# Shaping a minibinder for a Nautiliaceae YlxR domain-containing protein

The target, a YlxR domain-containing protein from Nautiliaceae: MENEHKPIRMCVVCRKRLFQKELYRLQCKNRKLSPFDGFGRSFYVCDNCKNEKKFINYISKICKITKEKAKEEIVHFPFSILN

The starting design, a 94-residue minibinder: HKLIEPNSISEILHFASDLMFYPDGDMSELEGLTESSRKKVEKVIDVISDVLVSEVSFEEVDDVIVNEIKKKLPEVDSKDLKKGLKEVLSEIFQ

The predicted pose of the binder on its target:
Amino acid sequence: MENEHKPIRMCVVCRKRLFQKELYRLQCKNRKLSPFDGFGRSFYVCDNCKNEKKFINYISKICKITKEKAKEEIVHFPFSILN
Amino acid sequence: HKLIEPNSISEILHFASDLMFYPDGDMSELEGLTESSRKKVEKVIDVISDVLVSEVSFEEVDDVIVNEIKKKLPEVDSKDLKKGLKEVLSEIFQ
């Protein structure tokens, strides 16, 4: 019997180490924030941190966009989708 | 069984980057490193994370990360650090 381990990821804001299922998984492509599509690098945020200013700052840098645009991208992100 | 000990700042940076951003990265992989290497990787993760969520402007990110890592790991050559960071950060910023 194989012991399948669920991966431990880190919230980019609070840095808590949580199971991947407990986090939202995101990526930036072409200055757009979107759910991870299976390719390239990604990052994670927990439900408690998704509305924090630190997350806006993070998205602004990672996606190479203004903080105002980052706020818009976060508002449009489908956080209601389960991880 | 042999623990892994990255020997260069580039190896440490790539290990940290893989844990933070790579699809198959798993924070439990830190347990496979020597204690010395684990501490270095964790310091790098902390610095990068702190700068990315900070008010530091995008244009200053690289320089600020270099300076903060040098404070935590003073033995590291600055040229090697800058080179390794360019590699890692270019993959993060799409």

The site is rich in positive charge. On one side, target strands and loops present I8, M10, V12 and F43 among the arginines R9, R15, R17, R25 and R41. On the other, a largely helical surface presents N57, Y58 and I62 among K53, K54, K61, K64 and K67.

All structures here are computed, and the effects on binding are estimates drawn from them that no experiment has checked. Each candidate is made from, and compared with, the best design so far, called the template. Swaps always refer to binder residues.

## 1. P23→F/G25→A/D26→T/E91→D

Three swaps fall in one binder loop: P23 meets target R9, R25, F36 and G40, G25 hydrogen-bonds to R9, and D26 contacts P7 and I8. In helix 5, E91 forms a salt bridge with target R41. Predicted binding is about the same, and the template stays. F23 moves against target I8, M10 and R17, while backbone hydrogen bonds to target I8 and S42 disappear, so gains and losses may cancel.

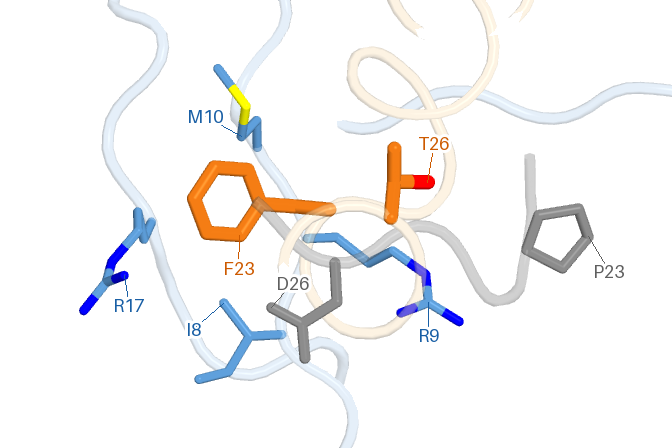
P23→F/D26→T near target I8, R9, M10 and R17, with the old binder overlaid on the new pose (old side chains gray, new orange, target blue). In every panel, a dashed line is a polar contact in that particular model; only those that persist from model to model count as bonds in the text.

## 2. M27→R/L52→A/F58→Q/E91→R

Binder M27 lies against target I8, R9, M10 and R17, L52 against Y58 and K61, and F58 against K61 and K64, while E91 pairs with R41. This candidate is expected to be a weaker binder and is dropped. R27 holds no steady contact, A52 loses packing against target K61, and E91's salt bridge is gone. Arginines plausibly suit this basic surface poorly, but no single swap can be blamed.

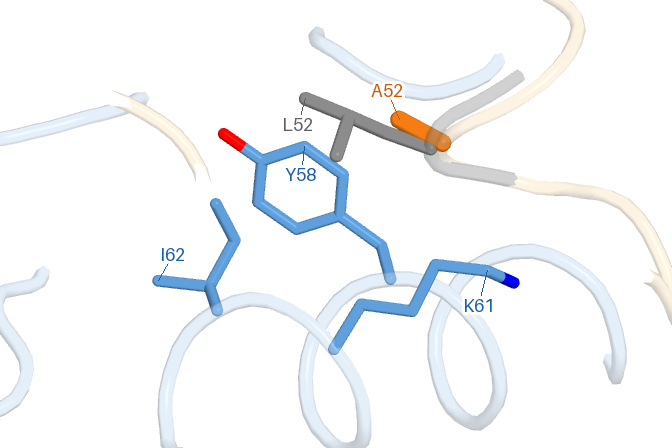
L52→A beside target Y58, K61 and I62.

## 3. F21→Y

In helix 1, F21 rests against target R41 and F43 and pairs its backbone with S42. Binding is expected to be comparable, so phenylalanine stays. Tyrosine keeps the ring contacts and hydrogen-bonds to target Y58, a gain perhaps offset by losing the S42 bond and binder L52's packing against target K61.

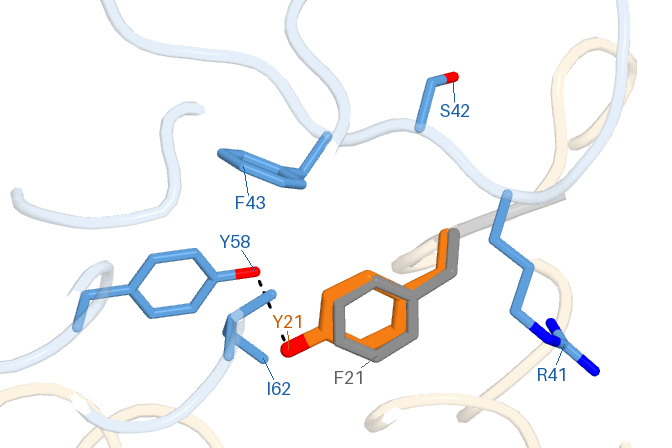
F21→Y among target R41, S42, F43, Y58 and I62.

## 4. V53→A

V53, in helix 3, touches target K54 and Y58 and makes a backbone hydrogen bond to N57. The prediction hardly moves, and the swap is not kept. Alanine gives up only the Y58 contact, while binder F21 gains one with target I62, suggesting that valine's methyl groups are dispensable.

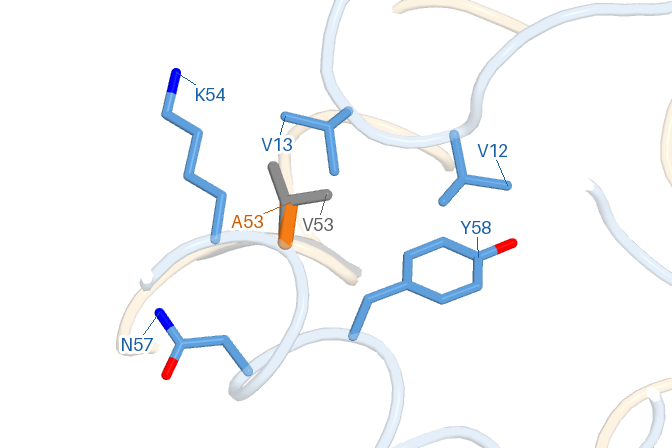
V53→A near target K54, N57 and Y58.

## 5. F93→M

Near the binder's C-terminus, F93 lies against target K61 and I62. The candidate is expected to bind about as well as the template, which stands. Methionine trades those contacts for a backbone hydrogen bond to target K64, so the ring appears inessential.

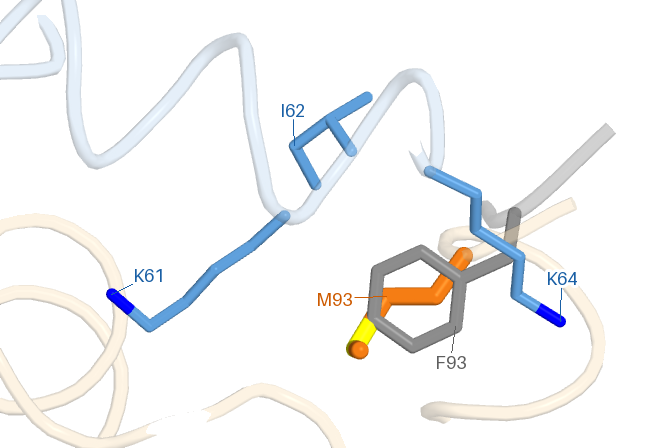
F93→M beside target K61, I62 and K64.

## 6. G25→A

Loop residue G25 hydrogen-bonds through its backbone to target R9. No real change in binding is predicted, and glycine remains. Alanine preserves the bond, as suits an interaction that needs no particular side chain.

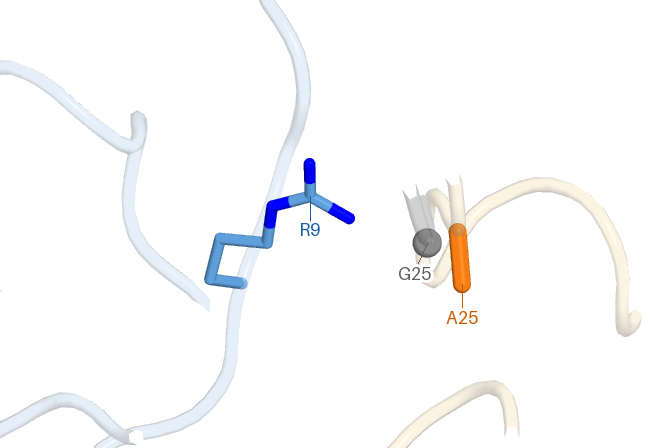
G25→A next to target R9.

## 7. S49→L

The small, polar S49 of helix 3 touches only target R15. With leucine, the design is expected to be a stronger binder, and it becomes the template. L49 reaches target M10 and V12 as well as R15, although binder M20 loses its contact with M10. The likely gain is burial of a hydrophobic patch that serine is too short to cover.

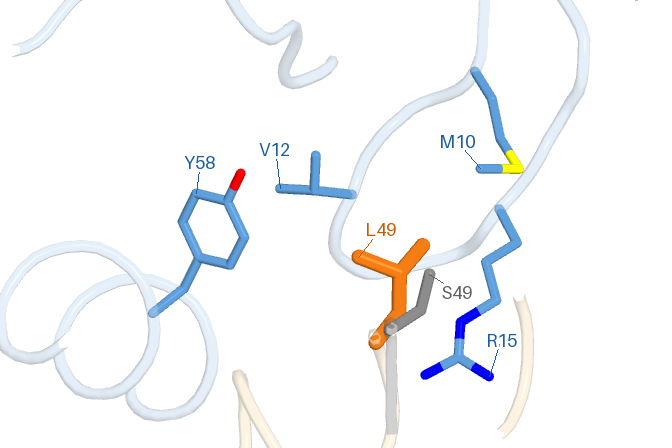
S49→L among target M10, V12, R15 and Y58.

## 8. E91→I

In the new template, E91 still forms a salt bridge with target R41. Expected binding is similar, and the swap is set aside. Isoleucine lies against the arginine instead, so nonpolar contact may make up for the lost charge pair.

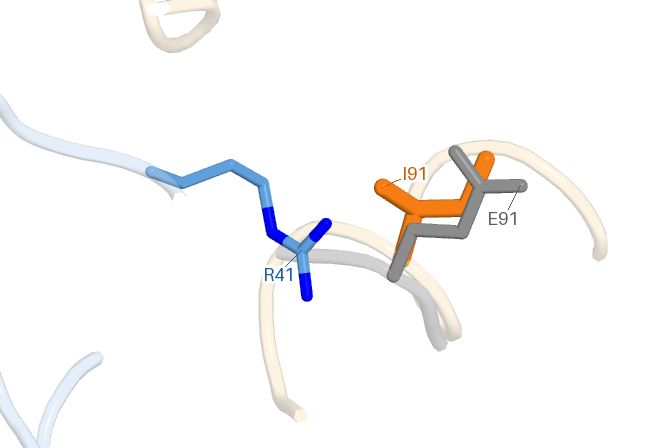
E91→I next to target R41.

## 9. L30→Y

L30, in helix 2, only grazes target R17. A weaker binder is expected, and leucine stays. Tyrosine finds no steady partner, while the preceding loop loses the hydrogen bonds from P23 and G25 to target R9 and D26's contact with target P7. The larger ring may disturb how the binder holds that loop.

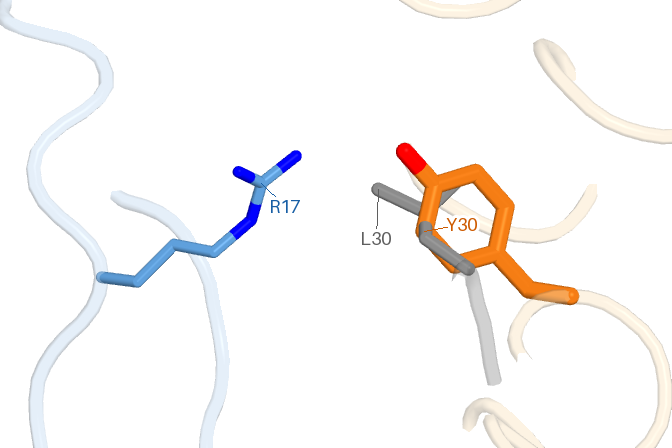
L30→Y near target R17.

## 10. G25→R

G25 offers target R9 only a backbone hydrogen bond. The arginine candidate is expected to bind much like the template and is not adopted. The bond survives, and binder D26 gains a salt bridge with R9. As with alanine, the backbone seems to matter more here than the side chain.

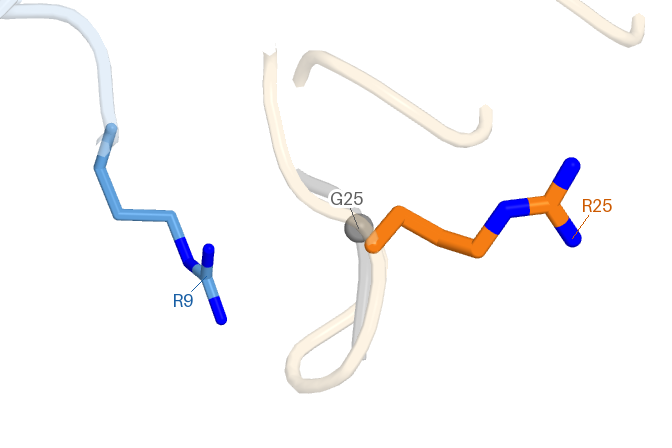
G25→R next to target R9.

## 11. Y22→W

Y22, just after helix 1, leans against target R41. Predicted binding stays level, so the template is unchanged. Tryptophan makes the same contact, and its extra surface apparently finds nothing more to cover.

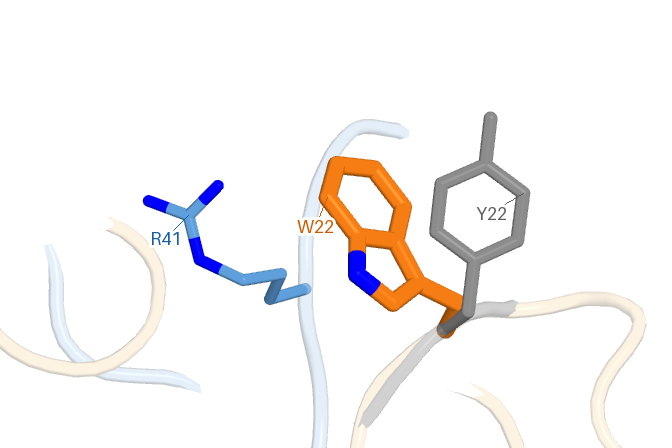
Y22→W next to target R41.

## 12. E55→Y

From the loop after helix 3, E55 forms salt bridges with target K53 and K67. The result is expected to be a much weaker binder and is discarded. Tyrosine merely brushes target K61 and K67, and binder V53 and S54 lose their hydrogen bonds to target N57. Despite some new contacts elsewhere, removing the carboxylate probably unmoors this loop from the lysines.

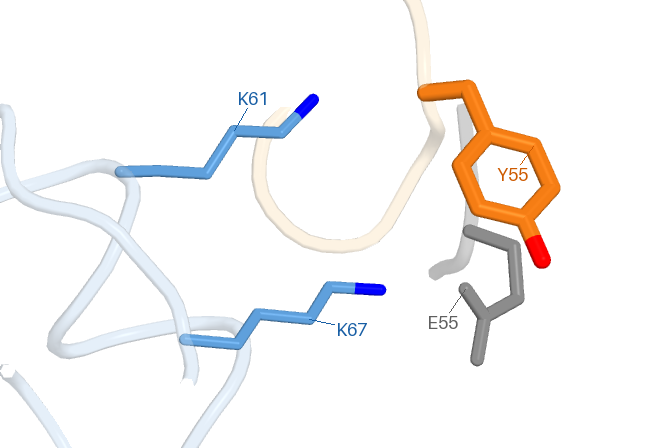
E55→Y near target K61 and K67, with the old binder overlaid on the new pose.

## 13. V51→Q

V51, in helix 3, has only marginal contact with target K61. The candidate is expected to be neither stronger nor weaker, and valine stays. Q51 makes a backbone hydrogen bond to K61 while binder L52 stops packing against that lysine, possibly an even exchange.

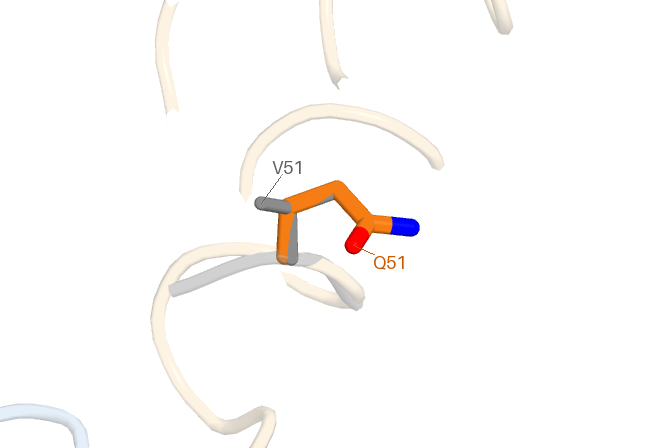
V51→Q, with no target residue near enough to be drawn.

## 14. P23→E

Loop residue P23 touches target F36 and G40 and makes backbone hydrogen bonds to target R9 and R25. Binding is predicted to be essentially unchanged, and proline is retained. Glutamate keeps the bonds and loses the packing, which seems to contribute little. Its charge finds no salt bridge despite the nearby arginines.

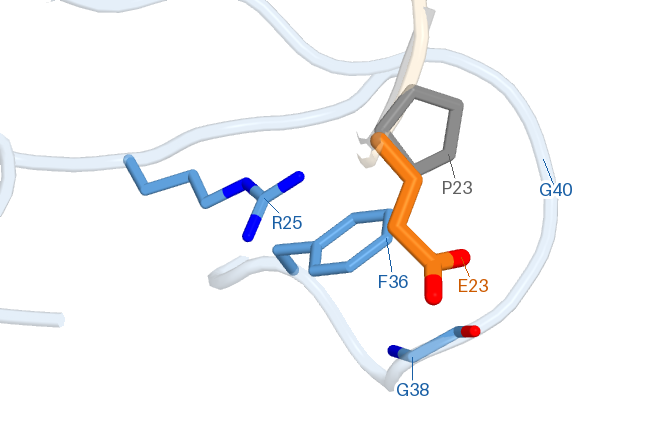
P23→E near target R25, F36, G38 and G40.

## 15. L30→F/L49→V/V53→T/F93→Y

Binder L30 skims target R17, L49 covers M10, V12 and R15, V53 meets K54, N57 and Y58, and F93 meets K61, I62 and K64. The combination is expected to give a weaker binder and is dropped. T53 keeps valine's contacts, but V49 retains only R15, Y93 only K64, and F30 nothing steady. Shortening residue 49 and again placing a ring at 30 are both plausible causes, though neither is isolated.

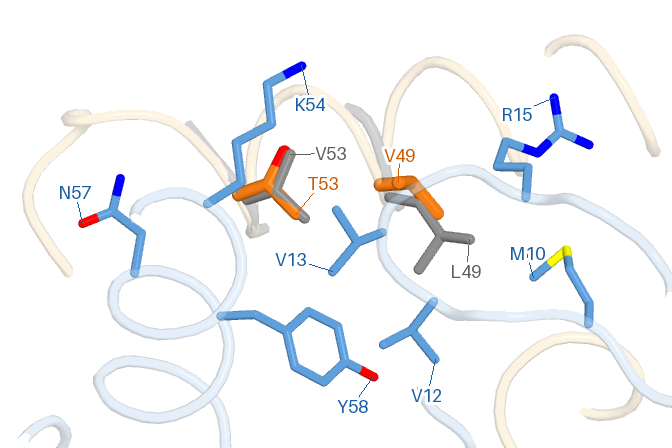
L49→V/V53→T near target M10, V12, R15, K54, N57 and Y58.

## 16. L52→E

L52, in helix 3, nestles against target Y58 and K61 and makes a backbone hydrogen bond to K61. A much weaker binder is expected, so leucine remains. The candidate cannot be placed reliably on the target, leaving its contacts unknown. Burying a carboxylate against an aromatic ring and a lysine's hydrocarbon stem is probably costly, even on a basic surface.

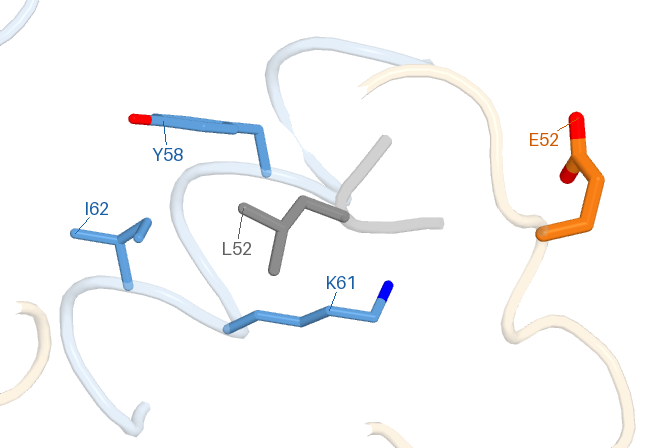
L52→E overlaid on the template's pose, beside target Y58, K61 and I62.

## 17. M27→Q/L52→I/V61→S/I92→K

Binder M27 contacts target I8, R9, M10 and R17, L52 contacts Y58 and K61, V61 touches K61, and I92 grazes I62. This candidate is expected to be a weaker binder, and the template stands. Q27 and I52 keep their partners, with I52 adding target I62, while S61 and K92 hold no steady contact. Three hydrophobic side chains turn polar, which may loosen the interface or the binder's fold, but the contacts do not single out a cause.

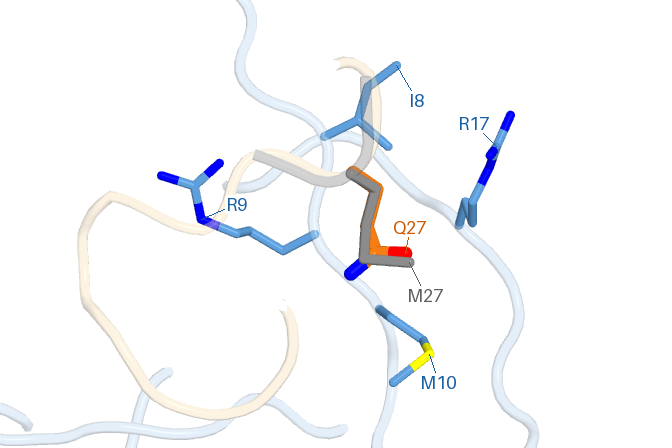
M27→Q among target I8, R9, M10 and R17.

## 18. F21→Y/Y22→G/D26→S/F93→M

Binder F21 engages target R41, S42 and F43, Y22 leans on R41, D26 meets H5, P7 and I8, and F93 meets K61, I62 and K64. The candidate is expected to be a stronger binder, and all four swaps enter the template.

Y21 hydrogen-bonds to target Y58, this time keeping the S42 bond. Binder G22 and L19 gain backbone hydrogen bonds to target R9, and binder S17 and D18 engage R41. S26 still holds target P7 and I8, and M93 touches I62. Glycine's flexibility may let the loop settle closer. F21→Y and F93→M were each neutral on the starting design, however, and the other two are untested alone, so the credit belongs to the set.

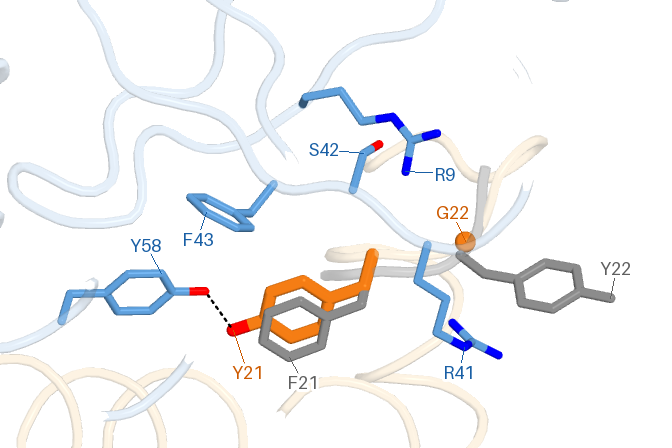
F21→Y/Y22→G among target R9, R41, S42, F43 and Y58.

## What the target wants

The best design is candidate 18, which carries F21→Y/Y22→G/D26→S/S49→L/F93→M. Its interface is modeled with confidence, and it is expected to be a much stronger binder than the starting design.

Its sequence: HKLIEPNSISEILHFASDLMYGPDGSMSELEGLTESSRKKVEKVIDVILDVLVSEVSFEEVDDVIVNEIKKKLPEVDSKDLKKGLKEVLSEIMQ

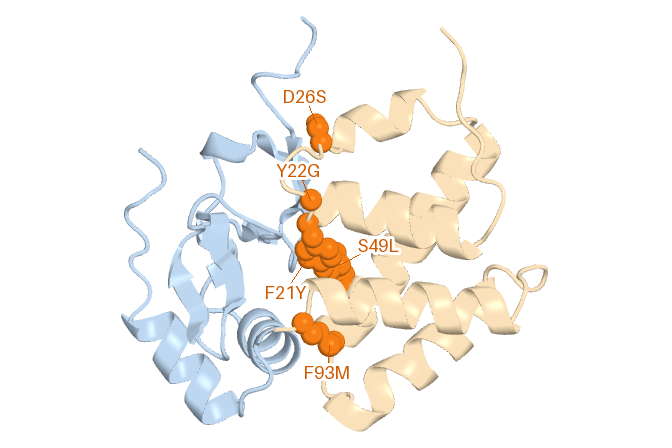
The final complex, with the target pale blue, the binder pale orange and side chains that differ from the start as orange spheres.

The predictions favor hydrophobic side chains on the target's nonpolar patches, with acidic ones placed where they can pair with its basic residues. The clearest evidence is for three binder positions: leucine at 49, long enough to reach target V12 beside R15; leucine at 52, against Y58 and K61; and glutamate at 55, between K53 and K67.

Binder M27 lies along the target strand at I8 to M10, and an aromatic ring at 21 covers target R41 and F43. Binder D18, E42, D46 and D50 pair with target arginines, though no swap tests them. The loop from 22 to 26 works largely through backbone hydrogen bonds and accepts varied side chains. Positions 51, 53, 91 and 93 also tolerate the single swaps tried.

The predictions disfavor a negative charge at 52, a ring in place of the carboxylate at 55, and aromatic bulk at 30. Less certainly, since the evidence comes from combined swaps, they also disfavor valine at 49 and polar replacements at 27, 61 and 92.